# Mutations in a minibinder designed against ribosomal protein bS20

The target was small ribosomal subunit protein bS20 from Calditrichota.

Target sequence: MAHHQSALKRIRTSEKKRQVNRQNKSKLHTLTKAVRIAESKEDGQNALNRIIPFLDKLASNNVIHKNKASNQKSRLTKHVNQLS

Starting binder sequence: SAELRALADKLRNFFRKFRRGDPRAAGIMEPYVNAAIDSLRAGDLKAIERDVRDVRRQLRKAKDVDKKLRKQFLVILFQIEELAEEIEDDAND

Folding the sequences together gives this model.
């Protein structure tokens, strides 16, 4: 009984982690796309304001490495700075 | 890579559609689009970054392009940048 309940708990925990990872990947993709398709400084800055806190949250929670978050912030900020 | 070549084909196929929709803008943009297609087929990540940046600059100058065609163009450029950045990031792992 204890082994069966422990196995069921591990299965439910693993499925929850997979669902959270899919949600994070989808949100990161959506927020990144919003920055990349912006053609005005205003739209680009608004999109940056949404993605930067999310990247920081993912890095703080060890979902992505700090270097990955920093590189992505740099790439996206550079893109917005080139807009009019 | 097969993925970079697939995006080169996608960009080429889209640019045929773009040319039908805006022949004047297409004439101006064609050398830049061809350079991006070539760098994608070569798999040259630095050239891809440069050539996509140049295409974006020309697209911003083409102010009269239909908004739907413009958005479709920007989505393809985003897909190219996303793949190139993934390949670069994987190389640094």
């Amino acid at each position: 009984m204890a082994h069966h309940q422990s196995a069921l708990k591990r299965i439910r925990t693993s499925e929850k982690k997979r669902q959270v990872n899919r949600q994070n990947k989808s949100k990161l993709h959506t927020l990144t796309k919003a920055v990349r398709i912006a053609e005005s400084k205003e739209d680009g800055q608004n999109a940056l304001n949404r993605i930067i806190p999310f990247l920081d949250k993912l890095a703080s929670n060890n979902v992505i490495h700090k270097n990955k978050a920093s590189n992505q912030k740099s790439r996206l900020t550079k893109h917005v700075n080139q807009l009019s | 890579s097969a993925e970079l070549r697939a995006l080169a084909d996608k960009l080429r196929n889209f640019f045929r559609k773009f040319r039908r929709g805006d022949p004047r803008a297409a004439g101006i943009m064609e050398p830049y689009v061809n350079a991006a297609i070539d760098s994608l087929r070569a798999g040259d990540l630095k050239a891809i970054e440069r050539d996509v940046r140049d295409v974006r600059r020309q697209l911003r100058k083409a102010k009269d392009v239909d908004k739907k065609l413009r958005k479709q163009f920007l989505v393809i450029l985003f897909q190219i940048e996303e793949l190139a950045e993934e390949i670069e990031d994987d190389a640094n792992d």

All structures were computed, and the effect of each mutation was inferred from a model's assessment of the predicted interface, not from measurement.

## The binder's face toward target R36 and R75

Trial 1 made R60->S in helix 3 of the binder and E81->H in helix 4. R60 had only grazed target Q82 and L83, while E81 had lain against target R36 and formed a salt bridge with it. By the model, the variant was more likely to bind, and it became the template for subsequent mutations. S60 made no lasting contact, and H81 stayed against R36 without the salt bridge. A histidine ring can stack on an arginine, which may have helped, but this trial did not separate the two mutations.

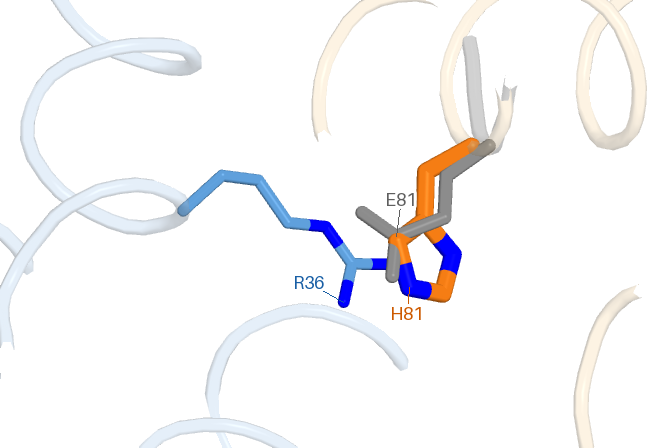
E81->H beside target R36, with the old side chain in gray, the new one in orange and target residues in blue. These views use one predicted model apiece and draw its polar contacts as dashes; the text goes by what most predictions agree on, which may be fewer bonds.

Trial 2 combined L74->K and E85->Y, both in helix 4. L74 had rested on target I37 and E39; E85 had formed a salt bridge with target R36 and leaned on R75. The pair was predicted to be very harmful, and the template was kept. The model could not place this variant reliably. Either a charge beside the nonpolar I37 or the loss of an acid between the arginines could have been responsible.

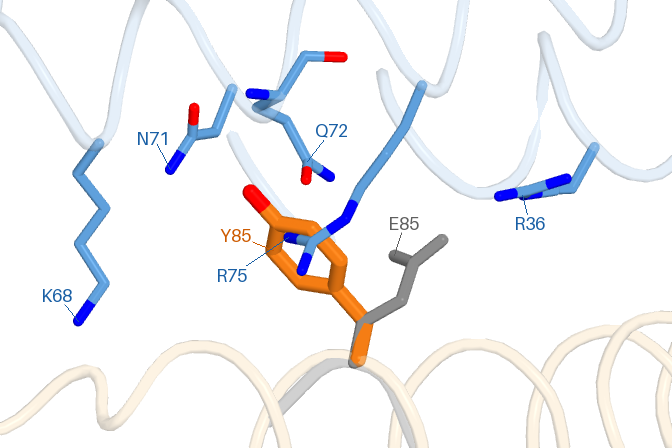
E85->Y overlaid on the template's pose, with target R36, K68, N71, Q72 and R75.

Trial 3 introduced F78->L and D89->E in helix 4. The F78 ring had sat against target H29, T32, K33 and R36, and D89 had been paired with target R75. Although both mutations were conservative, the design was far less likely to bind, by the model. No dependable binding position emerged. Leucine may have covered too little of the ring's patch, or the longer acid may have met R75 poorly.

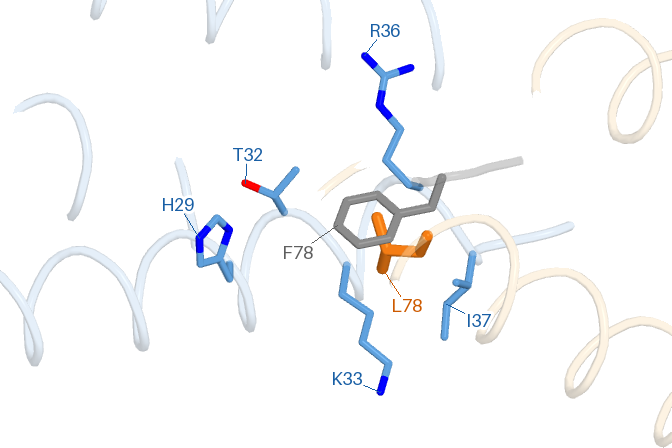
F78->L with target H29, T32, K33, R36 and I37.

Trial 4 tested E85->Y alone, replacing the acid that had bridged to target R36 and touched R75. The prediction was of severe harm. Y85 lay against target Q72 and R75, and binder D89 came to touch target K68, but the salt bridge to R36 was gone. So were the salt bridge from D89 to R75 and a hydrogen bond from binder E82 to target H29. A bulky neutral ring apparently could not stand in for the acid, and this mutation could by itself explain much of trial 2.

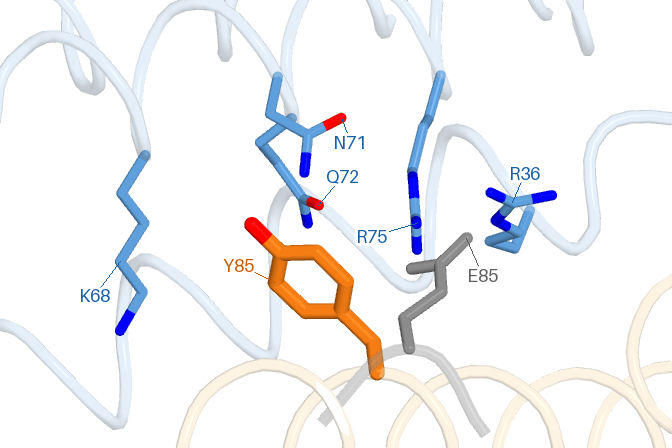
E85->Y with target R36, K68, N71, Q72 and R75.

In trial 5, F78->Y and D89->Y altered the binder's ring on the target's H29–R36 patch and its acid paired with target R75. The model rated binding as much less likely and gave no trustworthy arrangement of the chains. An added hydroxyl might have fitted badly at position 78, and tyrosine at 89 could not supply a negative charge; their separate effects were unknown.

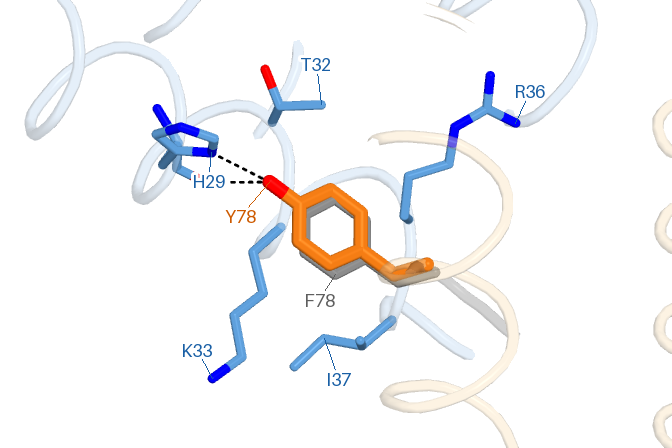
F78->Y with target H29, T32, K33, R36 and I37.

Trial 6 reversed two charges, with R53->E in helix 3 and E85->R in helix 4. R53 had been near the similarly charged target K78, and E85 had engaged target R36 and R75. The mutations were predicted to be strongly harmful. E53 gained a hydrogen bond to target Q82, but R85 put a positive charge against R75. Binder E88 lost its salt bridge to R75, and binder E82 its hydrogen bond to target H29. Repulsion at position 85 was a plausible cause, though it was not tested alone.

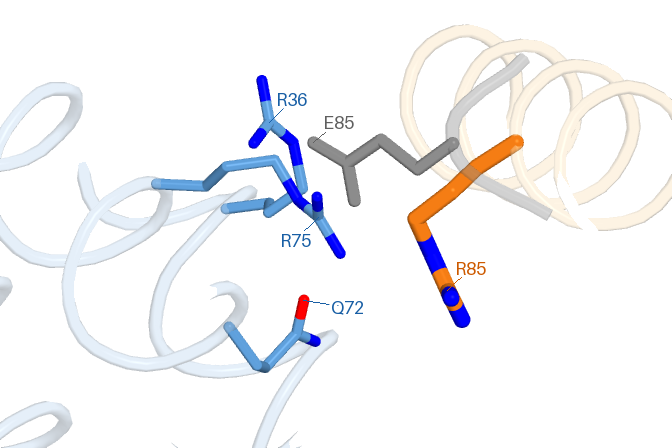
E85->R with target R36, Q72 and R75.

Trial 7 paired F78->H with E85->R, changing the ring that had covered target H29, T32, K33 and R36 and the acid between target R36 and R75. This variant was far less likely to bind, according to the model, and its placement was uncertain. Histidine is smaller and more polar than phenylalanine, but the possible repulsion from R85 prevented any judgment of H78 itself.

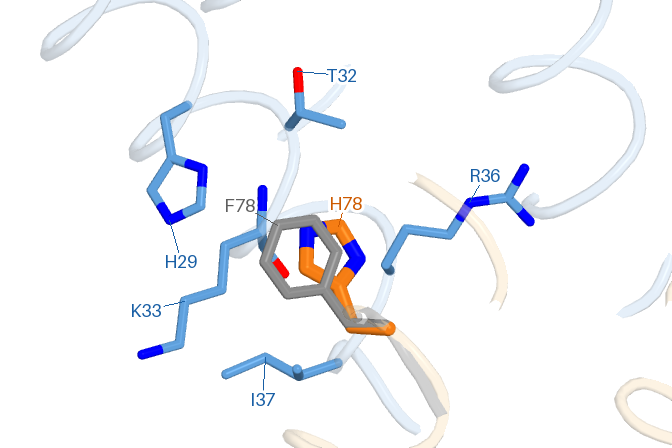
F78->H overlaid on the template's pose, with target H29, T32, K33, R36 and I37.

## The edges of the contact surface

Trial 8 made E49->H in helix 3 and D89->S in helix 4. E49 had been in marginal contact with target K78, and D89 had formed a salt bridge with target R75. Together they were predicted to do great harm. No well-defined complex was obtained. Each mutation removed an acid facing a basic target residue, which may have weakened the attraction between the chains.

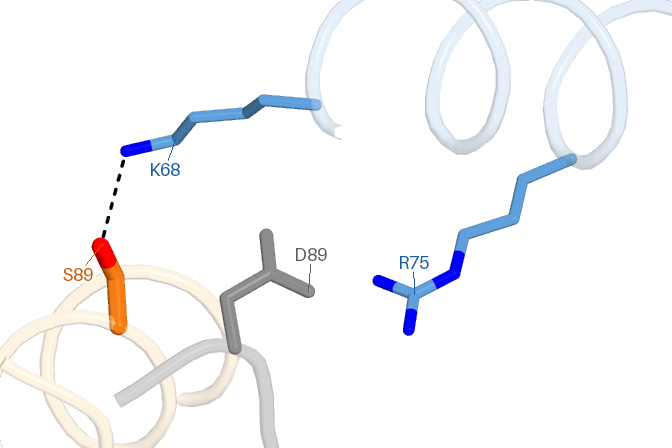
D89->S with target K68 and R75.

Trial 9 changed only V75->E, at a helix 4 position that had brushed target K33 and I37. By the model, the chance of binding fell sharply. E75 nevertheless lay against K33 and formed a salt bridge with it, so the contacts did not explain the result. One possibility was that shielding a carboxylate from water near I37 cost more than the ion pair returned.

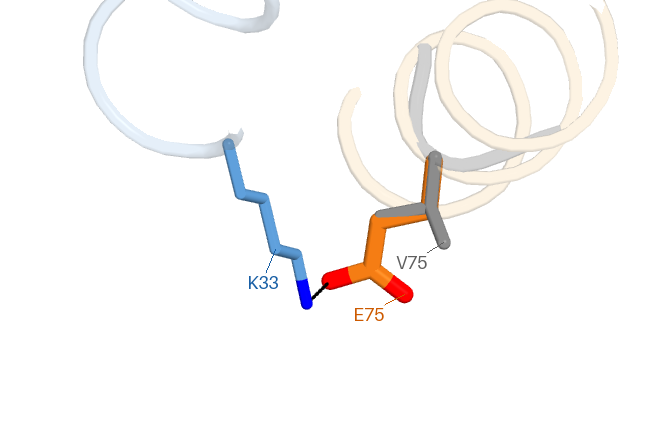
V75->E beside target K33.

Trial 10 made R53->F in helix 3, where the arginine had stood close to the positive charge of target K78. The mutation was predicted to be helpful and joined S60 and H81 in the template. F53 rested on target Q82. Relief of repulsion and the new surface contact probably both contributed. In this template, binder E49 also formed a salt bridge with target K78.

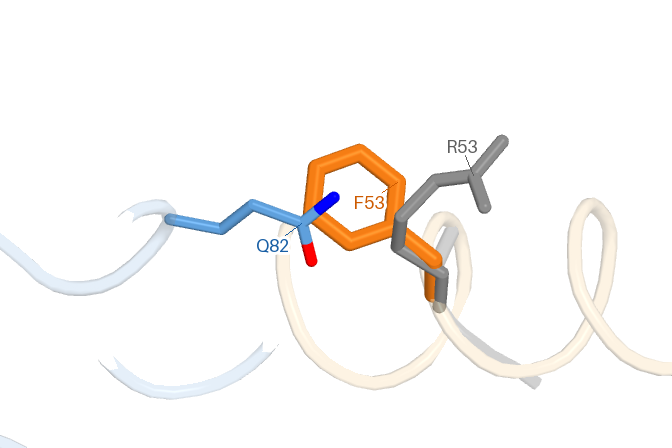
R53->F beside target Q82.

## The middle of helix 4 and its neighbors in helix 3

Trial 11 made H81->E, returning the starting residue to a position where histidine had lain against target R36. The variant was much less likely to bind, by the model. E81 kept that contact and recovered the salt bridge, so charge pairing did not account for the outcome. The ring seemed to suit this spot better than the acid, suggesting that E81->H had contributed to the gain in trial 1.

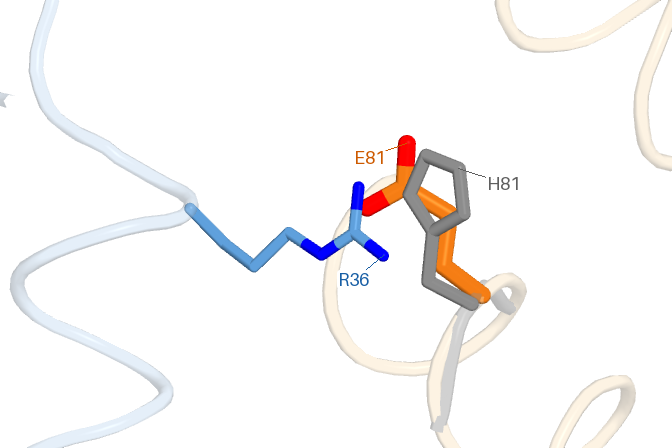
H81->E beside target R36.

Trial 12 replaced two binder rings through F53->P and F78->S. F53 had touched target Q82, and F78 had spanned target H29, T32, K33 and R36. A large harmful effect was predicted. P53 had no consistent partner, S78 reached only R36, and the salt bridge from binder E49 to target K78 disappeared. The lost packing probably mattered, and proline may also have distorted helix 3.

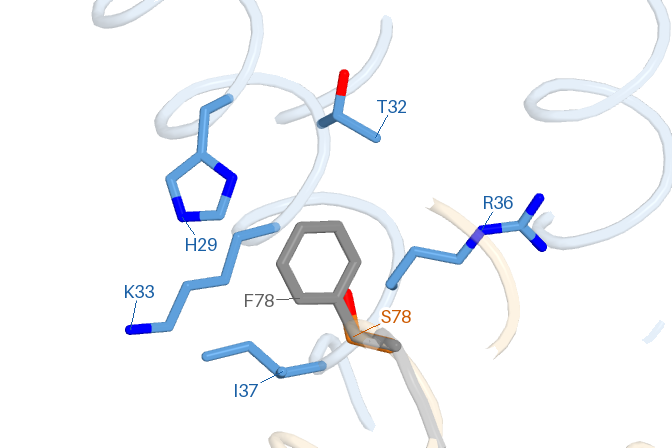
F78->S with target H29, T32, K33, R36 and I37.

In trial 13, E85->W replaced the binder's acid that had paired with target R36 and lain along R75. The model made binding far less likely and could not settle on a position for the binder. As with tyrosine, a large aromatic side chain appeared to be a poor substitute for negative charge between these arginines.

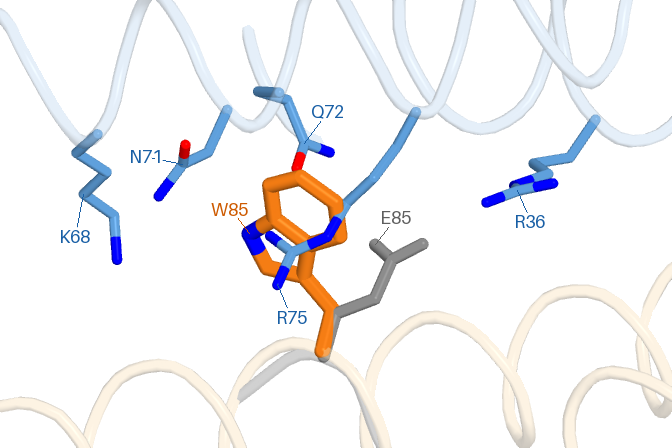
E85->W overlaid on the template's pose, with target R36, K68, N71, Q72 and R75.

Trial 14 combined E49->K and R56->G in helix 3. E49 had formed a salt bridge with target K78, and R56 had rested on target H79. The pair was predicted to be highly harmful, with no reliable docking. Lysine could have been repelled by K78, while glycine removed the side chain that had reached H79 and tends to loosen helices. Either might have sufficed.

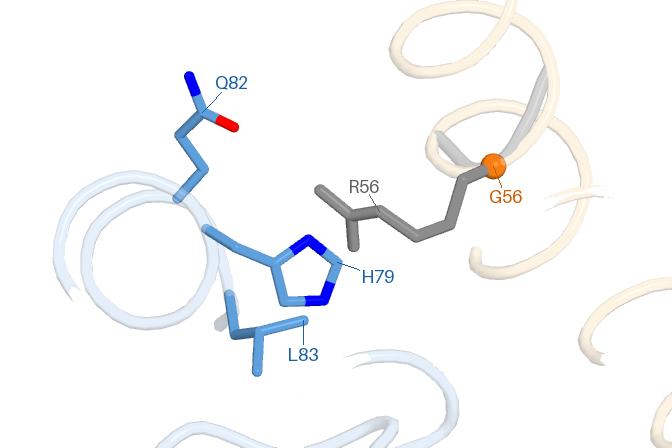
R56->G overlaid on the template's pose, with target H79, Q82 and L83.

Trial 15 made F78->A alone, removing the ring from target H29, T32, K33 and R36. Binding became much less likely, by the model. A78 touched only R36, and a new contact between binder V75 and target K33 did not compensate. This single mutation indicated that the broad coverage provided by F78 was important, consistent with the earlier paired mutations at that position.

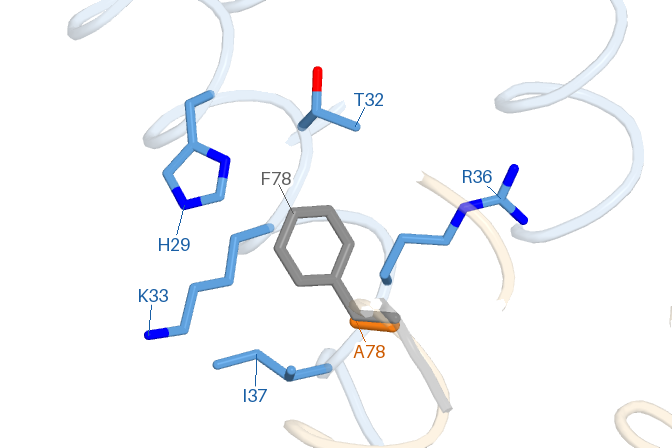
F78->A with target H29, T32, K33, R36 and I37.

## The contacts with target K78 and H79

Trial 16 shortened the binder's salt-bridge partner for target K78 with E49->D. It was predicted to be harmless but of no clear benefit, so the template retained E49. D49 preserved the salt bridge, and binder E85 gained a hydrogen bond to target Q72. Either acid seemed able to reach the flexible lysine.

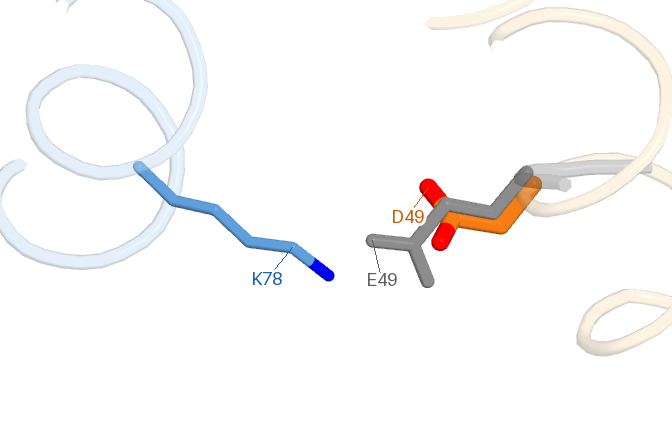
E49->D beside target K78.

Trial 17 made E49->D together with R56->A, at the binder positions that had contacted target K78 and H79, respectively. The variant was far less likely to bind, by the model, which found no convincing way to dock it. Because E49->D alone had changed little, R56->A was the probable cause. Alanine favors helices, so the loss of the long side chain against H79 was a better explanation than a loosened backbone.

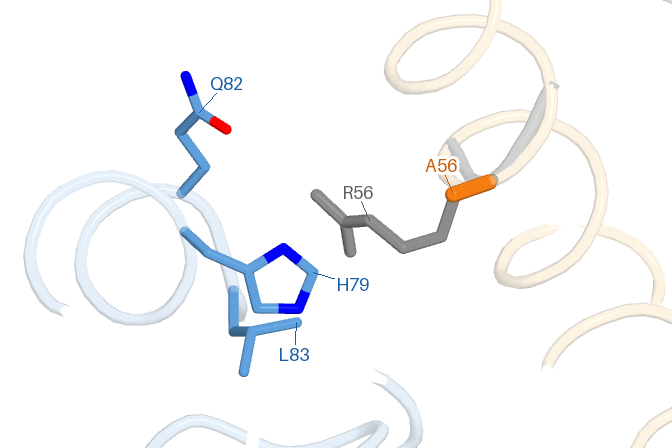
R56->A overlaid on the template's pose, with target H79, Q82 and L83.

## Helix 4 across target H29, R36 and R75

Trial 18 introduced H81->E and E85->D. H81 had lain against target R36, and E85 had bridged to R36 while touching target R75. The combination was predicted to be harmful, though less so than H81->E alone, and it was not adopted. E81 again paired with R36, and D85 formed salt bridges with both R36 and R75. The shorter acid may have fitted better between the arginines and partly offset the loss of histidine.

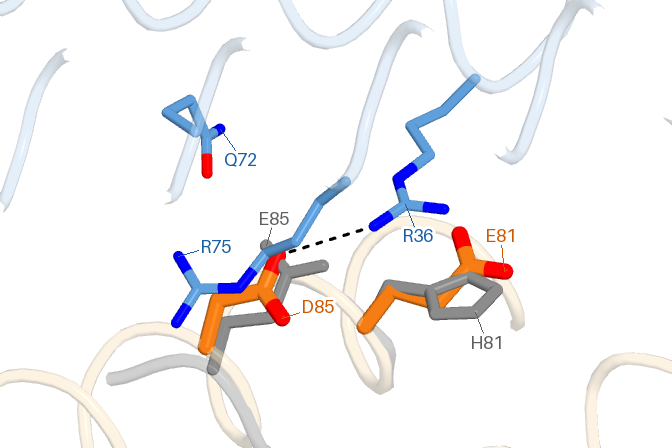
H81->E and E85->D with target R36, Q72 and R75.

Trial 19 combined E82->F with E85->D. Binder E82 had made only slight contact with target H29, while E85 had formed a salt bridge with target R36 and rested on R75. The model found this variant more likely to bind, and it replaced the template. F82 lay against target H29 and T32, and D85 bridged to both arginines. Binder V75 came against target K33, and binder D89 touched target K68 and formed a hydrogen bond to N71, although binder E49 lost its salt bridge to target K78. Wider aromatic packing and better charge pairing could both have helped, but neither mutation was tested alone.

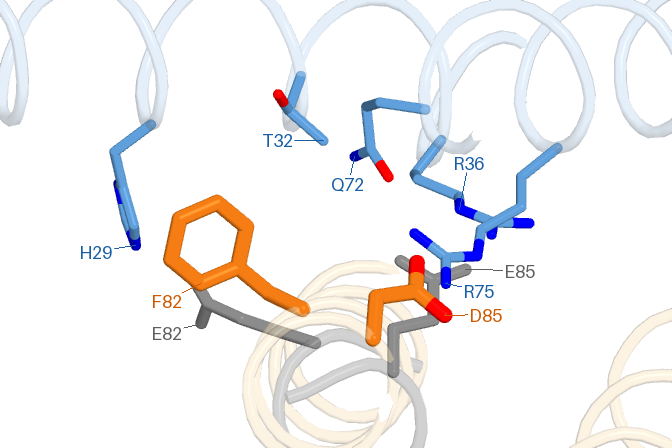
E82->F and E85->D with target H29, T32, R36, Q72 and R75.

## The resulting design and the target's preferences

The best design came from trial 19 and carried R53->F, R60->S, E81->H, E82->F and E85->D. By the model, it was far more likely to bind than the starting design, and its interface was predicted with confidence.

Final binder sequence: SAELRALADKLRNFFRKFRRGDPRAAGIMEPYVNAAIDSLRAGDLKAIERDVFDVRRQLSKAKDVDKKLRKQFLVILFQIHFLADEIEDDAND

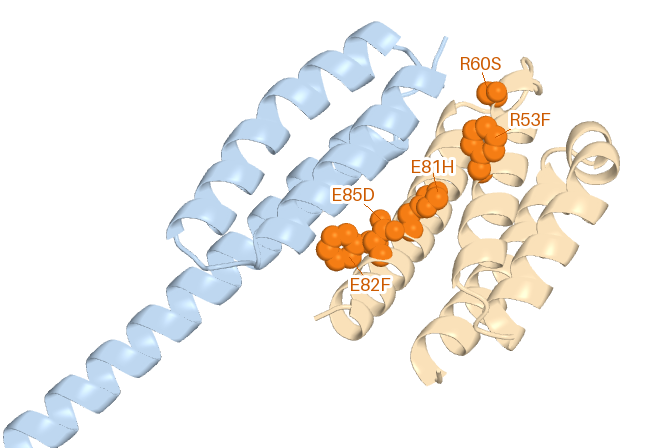
The final complex, with the target in pale blue, the binder in pale orange and side chains that differ from the start as orange spheres.

The predictions favored rings on binder helix 4 against the target's H29–R36 stretch: F78 across H29, T32, K33 and R36, H81 on R36 and, with less direct evidence, F82 on H29 and T32. They also favored an acid at position 85, between target R36 and R75, with aspartate reaching both. Binder E88 and D89 supplied further acids for R75. Binder V75 lay against target K33, L74 against I37 and E39, and R70 paired with E39, although R70 and E88 were never mutated and L74 and D89 were changed only alongside other residues. On helix 3, the model preferred phenylalanine to arginine at position 53, beside target Q82, and supported keeping the long R56 side chain on target H79.

The predictions argued against small side chains at binder positions 56 and 78, aromatic or basic residues at 85, and glutamate at 75 or 81. At those last two positions, an extra salt bridge accompanied a much poorer prediction, so the target's many positive charges were not a reason to place acids everywhere.